# Fitting a helical minibinder to a HicB family protein

This site posed a mixed chemical problem: exposed strands offered backbone hydrogen bonds and aromatic surface, while the neighboring helices and loops carried acidic side chains. A binder had to cover the greasy patches without leaving polar groups unpartnered. The target was a putative RNase H-like HicB family nuclease from Pseudomonadota, and the binder had 75 residues. Nothing was tested at the bench; all structures and binding effects were computed.

Target sequence: MRYPIAIELGDEEHCYGVVVPDLPGCFSSGDSIDDAITNAHEAVMLHLESYLDQGLAFPKPLPIDEHRKNPEFDGWVWAMVSVDLSQLDDNVERVNITVPKRVLRVIDEGAKRAGENRSSFLAKAGLDAARVALEAAIK

Starting binder: SLIERIVIGRVNAVKRVKSPELKRRMADHLVKMILSAKDREEAEEILNVVEEGLKDHPVGENILNYIREEIRKAQ

Computed backbone of the complex, before any changes:
Amino acid sequence: MRYPIAIELGDEEHCYGVVVPDLPGCFSSGDSIDDAITNAHEAVMLHLESYLDQGLAFPKPLPIDEHRKNPEFDGWVWAMVSVDLSQLDDNVERVNITVPKRVLRVIDEGAKRAGENRSSFLAKAGLDAARVALEAAIK
Amino acid sequence: SLIERIVIGRVNAVKRVKSPELKRRMADHLVKMILSAKDREEAEEILNVVEEGLKDHPVGENILNYIREEIRKAQ
């Protein structure tokens, strides 16, 4: 999965500033374009870890051509940051489940409309249901 | 903590980026993180990192004053 990044060119007194348009609040910087791209990769990974901790689906990246229409980024340089989702799964367990075909088809359609993969969609739904059940048991 | 690492990176960037509009967006997001903290302890953790990172820097002090004022307005 790849996220576009927009880089504001720096100068002798300023660093290169980075915005990730599809990840609100994901900012970074660097002392060169190459440095800014490297640091942006780390910033994106940290923000996606925060989404996992909150049980949120990852935002779907839009193409650079869509983001370039925003005049805010006029004169900025564009790059792509590739995210390896397996590195984000370092603290997850892989499980095998059996699901009736008709139920799985509905799940997959729902995940697709939500912009999520099957595992993310199931994990979020299961966490929400578990929270409700745990609150009821405490009472 | 994950929150602390995110905040440190943001504080380091906000002092050095060129565009005043980008500085404001970064500062506004720091305010949002503080106001959206789950409890007072988390809000204080974030604010402490912000204060330590922005104090003792001419641009940083201006940004810190902006952040404090925005928090006050929201309360």
């Amino acid at each position: 999965m790849r996220y576009p990044i927009a880089i504001e060119l720096g100068d002798e007194e300023h660093c290169y500033g980075v915005v990730v348009p599809d990840l609100p609040g994901c900012f970074s910087s660097g002392d060169s374009i190459d440095d800014a791209i490297t640091n942006a990769h780390e910033a994106v990974m940290l923000h996606l870890e925060s989404y996992l901790d909150q049980g949120l689906a990852f935002p779907k990246p839009l193409p650079i051509d869509e983001h370039r229409k925003n005049p805010e980024f006029d004169g900025w340089v564009w790059a792509m940051v590739s995210v390896d989702l397996s590195q984000l799964d370092d603290n997850v367990e892989r499980v095998n489940i059996t699901v009736p075909k008709r139920v799985l088809r509905v799940i997959d359609e729902g995940a697709k409309r939500a912009g999520e993969n099957r595992s993310s969609f199931l994990a979020k739904a299961g966490l929400d249901a578990a929270r409700v059940a745990l609150e009821a048991a405490i009472k | 903590s994950l929150i602390e690492r995110i905040v440190i990176g943001r504080v380091n960037a906000v002092k050095r980026v060129k565009s005043p509009e980008l500085k404001r967006r970064m500062a506004d997001h720091l305010v949002k993180m503080i106001l959206s903290a789950k409890d007072r302890e988390e809000a204080e953790e974030i604010l402490n990192v912000v204060e330590e990172g922005l104090k003792d820097h001419p641009v940083g002090e201006n940004i810190l004053n902006y952040i404090r004022e925005e928090i006050r307005k929201a309360q």

Each round mutated the parent sequence, the best design up to that point. All mutations were in the binder.

## Round 1: R25Q+N65K

R25, in helix 2, formed a salt bridge with target E72; N65, in helix 4, had no steady contact. The mutant was predicted to bind comparably to the parent sequence, which was retained. Q25 hydrogen-bonded to E72 and lay against target F27, perhaps compensating for the lost charge pair.

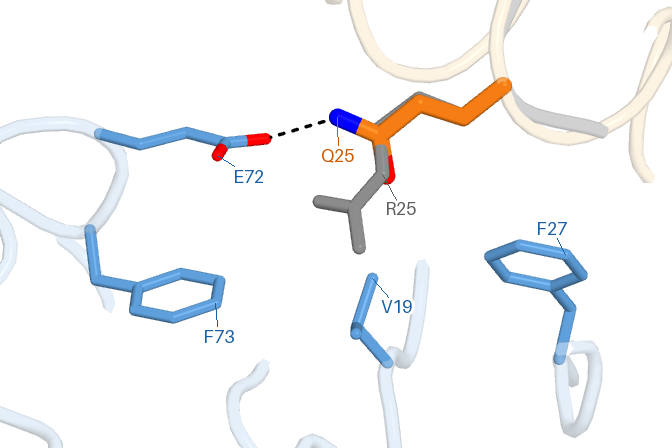
R25Q near target F27 and E72, with the old side chain gray, the new one orange and target residues blue. These views use one predicted model apiece and draw its polar contacts as dashes; the description keeps to bonds found in a majority of the models.

## Round 2: I6M+R16G

In helix 1, I6 grazed the target's L46, H47 and S50. R16 rested on target C15, shared a backbone hydrogen bond with it, and paired with target D31. With these mutations, the parent sequence was predicted to be outperformed, and both were carried forward. M6 settled against L46 and S50, while G16 kept the backbone bond. Flexible methionine may have fitted the target helix better than branched isoleucine, though neither mutation was tested alone.

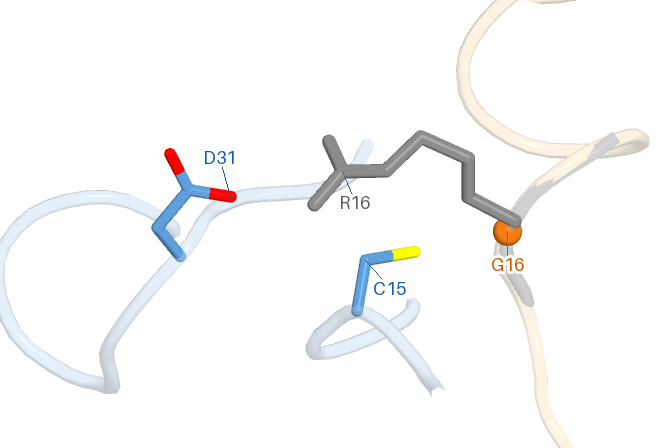
R16G beside target C15 and D31.

## Round 3: G16K+L22F

G16 bonded to target C15 through its backbone, and L22, in helix 2, touched target E8 and W76. The pair likely made a far poorer binder and was dropped. No reliable pose emerged, so contacts could not show which larger side chain was responsible.

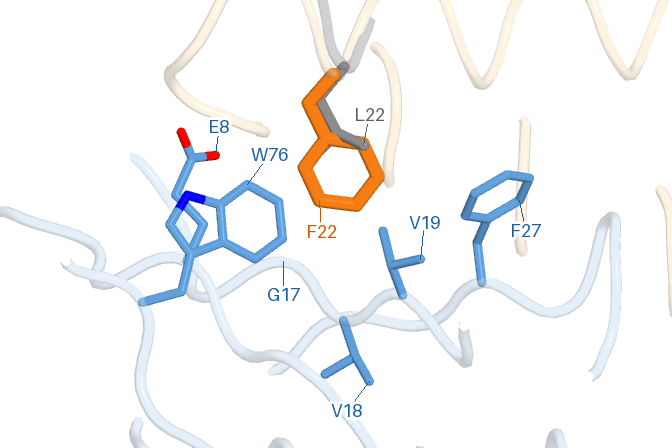
L22F among target E8, V19, F27 and W76.

## Round 4: R10Q+A13R+L22I+H29Q

Binder R10 hydrogen-bonded to the target's G25 backbone and H47, A13 sat against target S28, L22 met target E8 and W76, and H29 covered target G25 and F27. Swapping in all four left a much weaker predicted binder. Its placement was uncertain; arginine may have overfilled alanine's space.

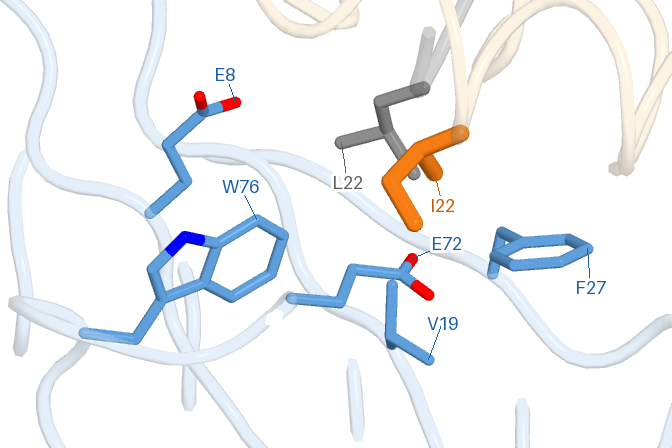
L22I near target E8, F27 and W76.

## Round 5: R10T+L22F+I71L

R10 supplied hydrogen bonds to target G25 and H47, L22 touched target E8 and W76, and I71, in helix 4, had no steady contact. This variant was a stronger predicted binder and became the parent sequence. T10 traded the hydrogen bonds for contact with target F27. F22 spread across target E8, G17, V18, V19, F27 and W76, suggesting that a broad ring suited this largely nonpolar patch. Since L22F appeared here too, round 3's loss probably involved G16K or that particular combination.

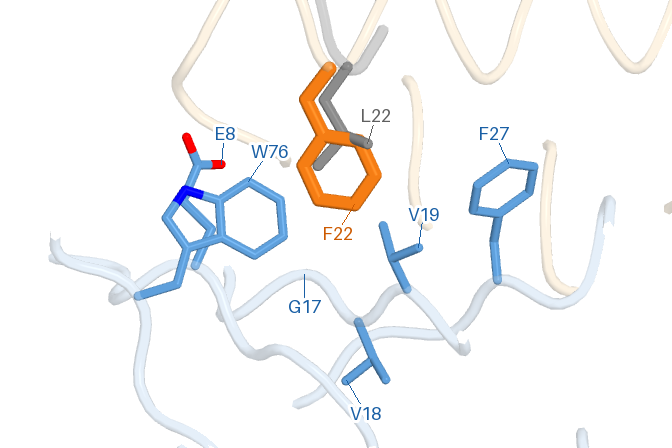
L22F beside target G17, V18, V19, F27 and W76.

## Round 6: A13Q+M26L

A13 lay against target S28, and M26, in helix 2, against target F27. With these mutations, the parent sequence was expected to remain much the better binder. The variant could not be placed reliably. Enlarging position 13 was again a suspect, but leucine's branching could also have mattered.

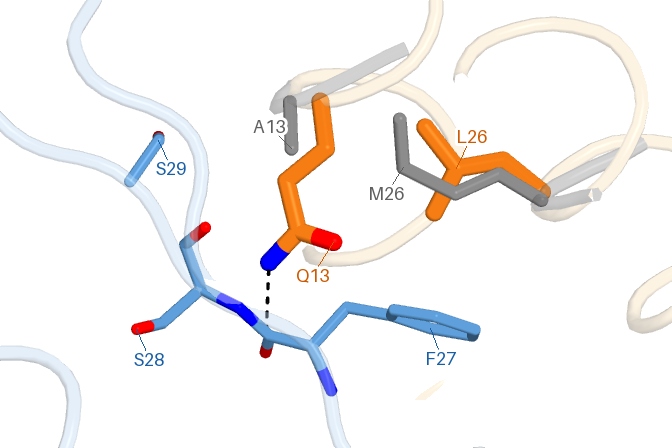
A13Q and M26L near target F27, S28 and S29.

## Round 7: L2Q+M6Q+M26W

L2 covered target L46, E49 and S50; M6 met target H47 and S50; M26 touched target F27. The trio likely made a far poorer binder and was discarded. W26 still reached F27, but both glutamines only brushed the target helix. Polar amides were probably poor substitutes for hydrophobic packing there.

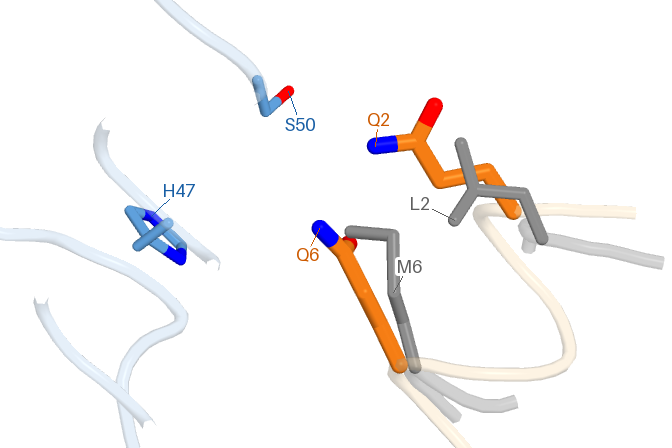
L2Q and M6Q near target H47 and S50, with the old binder laid onto the new pose.

## Round 8: R5Y+M6A+F22Y

Binder R5 paired with target E42 and leaned on target L46, M6 met target H47 and S50, and F22 covered the patch around target V19 and W76. Swapping these in weakened predicted binding greatly, leaving no dependable pose. Alanine may have left a gap, or tyrosine's hydroxyl may have been buried without a partner at position 22.

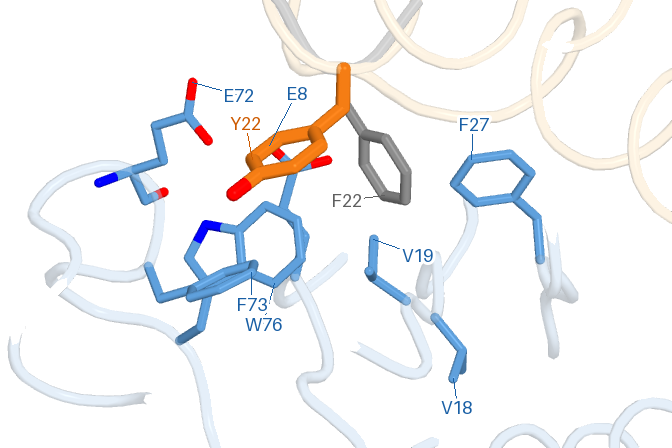
F22Y near target V19, F27 and W76, with the variant laid onto the earlier design's pose.

## Round 9: L2G+R5H+A13V+R25E

L2 and R5 both touched target L46, and A13 touched target S28. R5 and R25 formed salt bridges with target E42 and E72, respectively. The mutant was a far weaker predicted binder than the parent sequence, with no clear pose. Glycine removed packing surface and glutamate could have repelled E72, but these effects could not be separated.

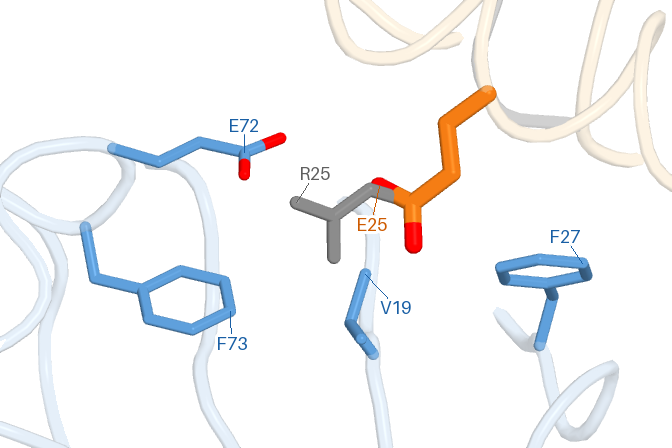
R25E near target F27 and E72.

## Round 10: K18S+F22V+H29Q

K18, in the loop after helix 1, contacted target E8, D11 and H14. F22 covered the patch around target V19 and W76, and H29 lay on target G25 and F27. With these changes, the parent sequence stayed far ahead in predicted binding. Q29 preserved its contacts, but S18 lost the D11 salt bridge and V22 reached only W76. The shorter side chains probably left too much uncovered.

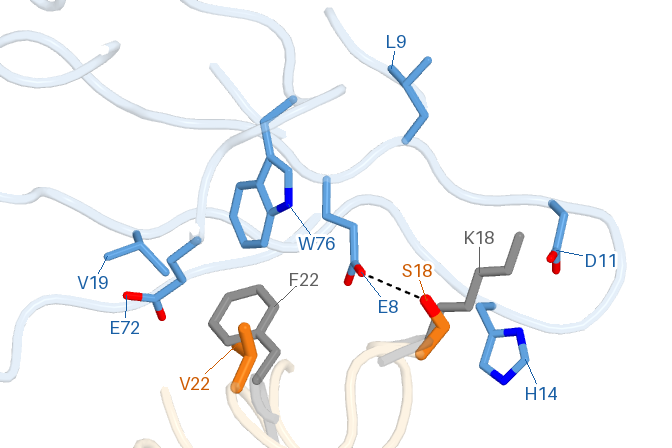
F22V and K18S near target E8, D11, H14 and W76.

## Round 11: I3P+I8R+R25Q+N65K

Of these binder residues, only R25 steadily touched the target, at F27 and E72. The combination likely made a better binder and became the parent sequence. Q25 merely skimmed F27, and the other new residues made no steady contact. Binder K18 gained contacts along target E8, L9 and G10, while R5 lost its salt bridge. R25Q+N65K had been about neutral on an earlier parent, so I3P or I8R may have helped indirectly; the contacts gave no clear explanation.

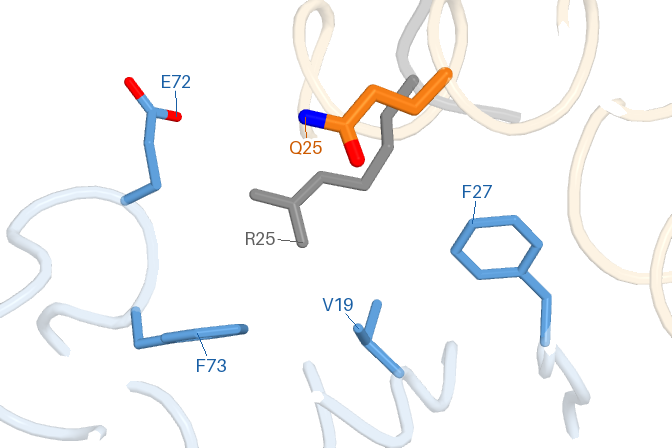
R25Q beside target V19, F27 and E72.

## Round 12: A13F+E21D+H29N

A13 touched target S28, E21 in helix 2 rested on target E72, and H29 hydrogen-bonded to the target's G25 backbone while covering F27. Swapping these in left a much weaker predicted binder, without a reliable pose. Phenylalanine may have crowded S28, and the shorter replacements may have fallen short of their partners.

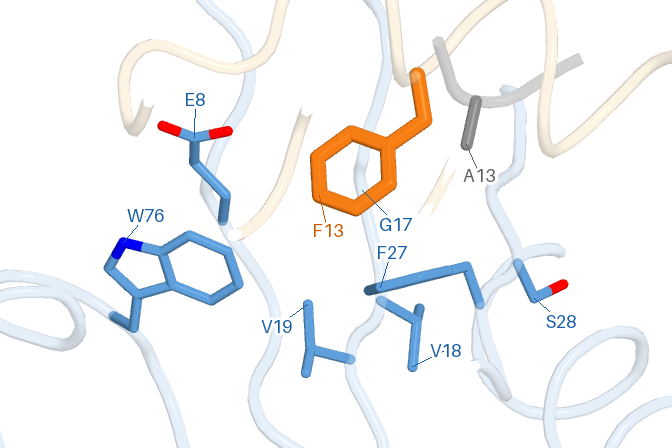
A13F near target F27 and S28.

## Round 13: L2F+G9E+E21L

L2 covered target L46, E49 and S50; G9, in helix 1, grazed target F27 and S28; E21 met target E72. The variant was predicted to bind far more weakly than the parent sequence. With no trustworthy pose, crowding at positions 2 or 9 remained only a guess.

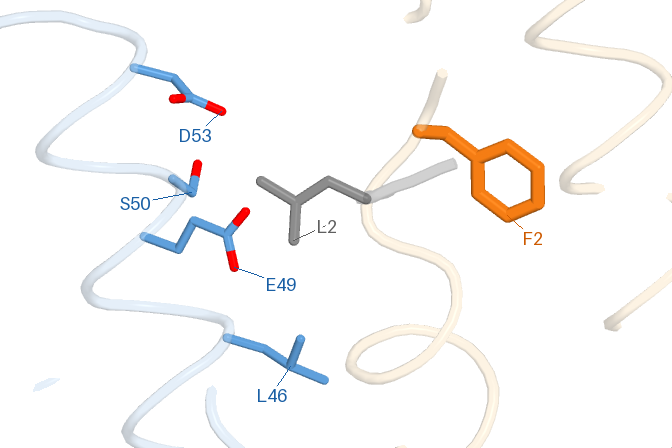
L2F near target L46, E49 and S50, with the variant laid onto the earlier design's pose.

## Round 14: K18M+E21G+M26I+H29L

K18 gripped the target from E8 to H14, E21 touched target E72, and M26 and H29 shared target F27. With these mutations, the parent sequence was expected to remain far superior. No convincing pose emerged. Methionine could not replace lysine's salt bridge to target D11, nor leucine histidine's hydrogen bond to target G25, and either loss could have contributed.

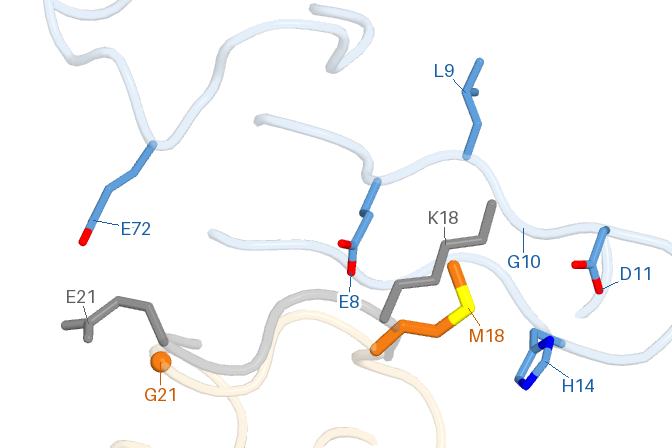
K18M and E21G near target E8, D11, H14 and E72.

## Round 15: T10Q+Q25R+L54F+R72E

T10 lay on target F27 and Q25 skimmed it; binder L54 and R72, in helices 3 and 4, had no steady contacts. The set likely made a far poorer binder and was dropped. Q10 hydrogen-bonded to target G25 and R25 regained the salt bridge to target E72, but binder K18 lost its bonds to target E8 and L9. That loosening, or changes within the binder's fold, may have outweighed the gains.

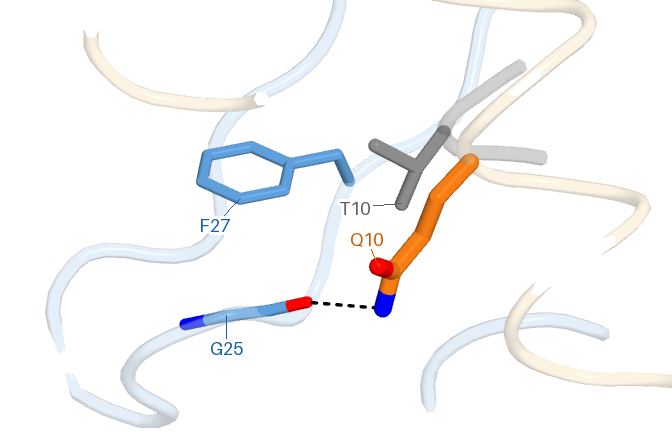
T10Q beside target G25 and F27.

## Round 16: G16Y+M26L

G16 shared a backbone hydrogen bond with target C15, and M26 touched target F27. Swapping in this pair left a much weaker predicted binder, so the parent sequence stood. Both interactions survived, but binder T10 and A13 lost contact with target F27 and S28. Tyrosine may have displaced helix 1, although M26L, shared with round 6, was equally suspect.

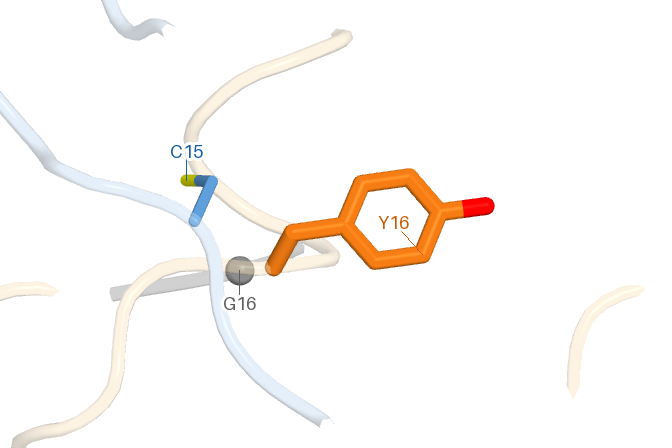
G16Y beside target C15.

## What the target wanted

The best design came from round 11 and carried I3P+I6M+I8R+R10T+R16G+L22F+R25Q+N65K+I71L. It was predicted to bind far better than the start, with a confidently modelled interface.

Final binder: SLPERMVRGTVNAVKGVKSPEFKRQMADHLVKMILSAKDREEAEEILNVVEEGLKDHPVGENILKYIREELRKAQ

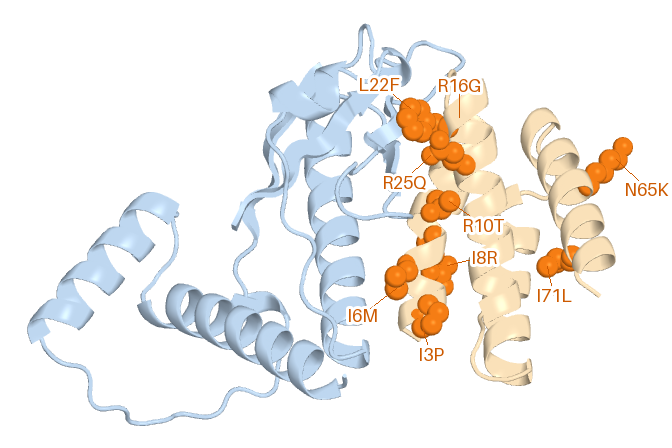
The final complex, with the target pale blue, the binder pale orange and side chains that differ from the start as orange spheres.

The predictions favored hydrophobic L2 and M6 against the target helix around L46 and S50, and aromatic F22 against target V19, F73 and W76. Binder T10, M26 and H29 surrounded target F27, with H29 also bonding to the target's G25 backbone. They favored small residues at binder positions 9, 13 and 16, and positively charged K18 beside target D11, supported by backbone hydrogen bonds from binder positions 16, 18 and 19.

The changes to avoid, by these predictions, were enlarging A13 or G16, shrinking F22, putting polar residues at positions 2 and 6, and replacing K18, M26 or H29. Salt bridges to target D31, E42 and E72 appeared dispensable. Because mutations always came in groups, each single-position preference remained an inference.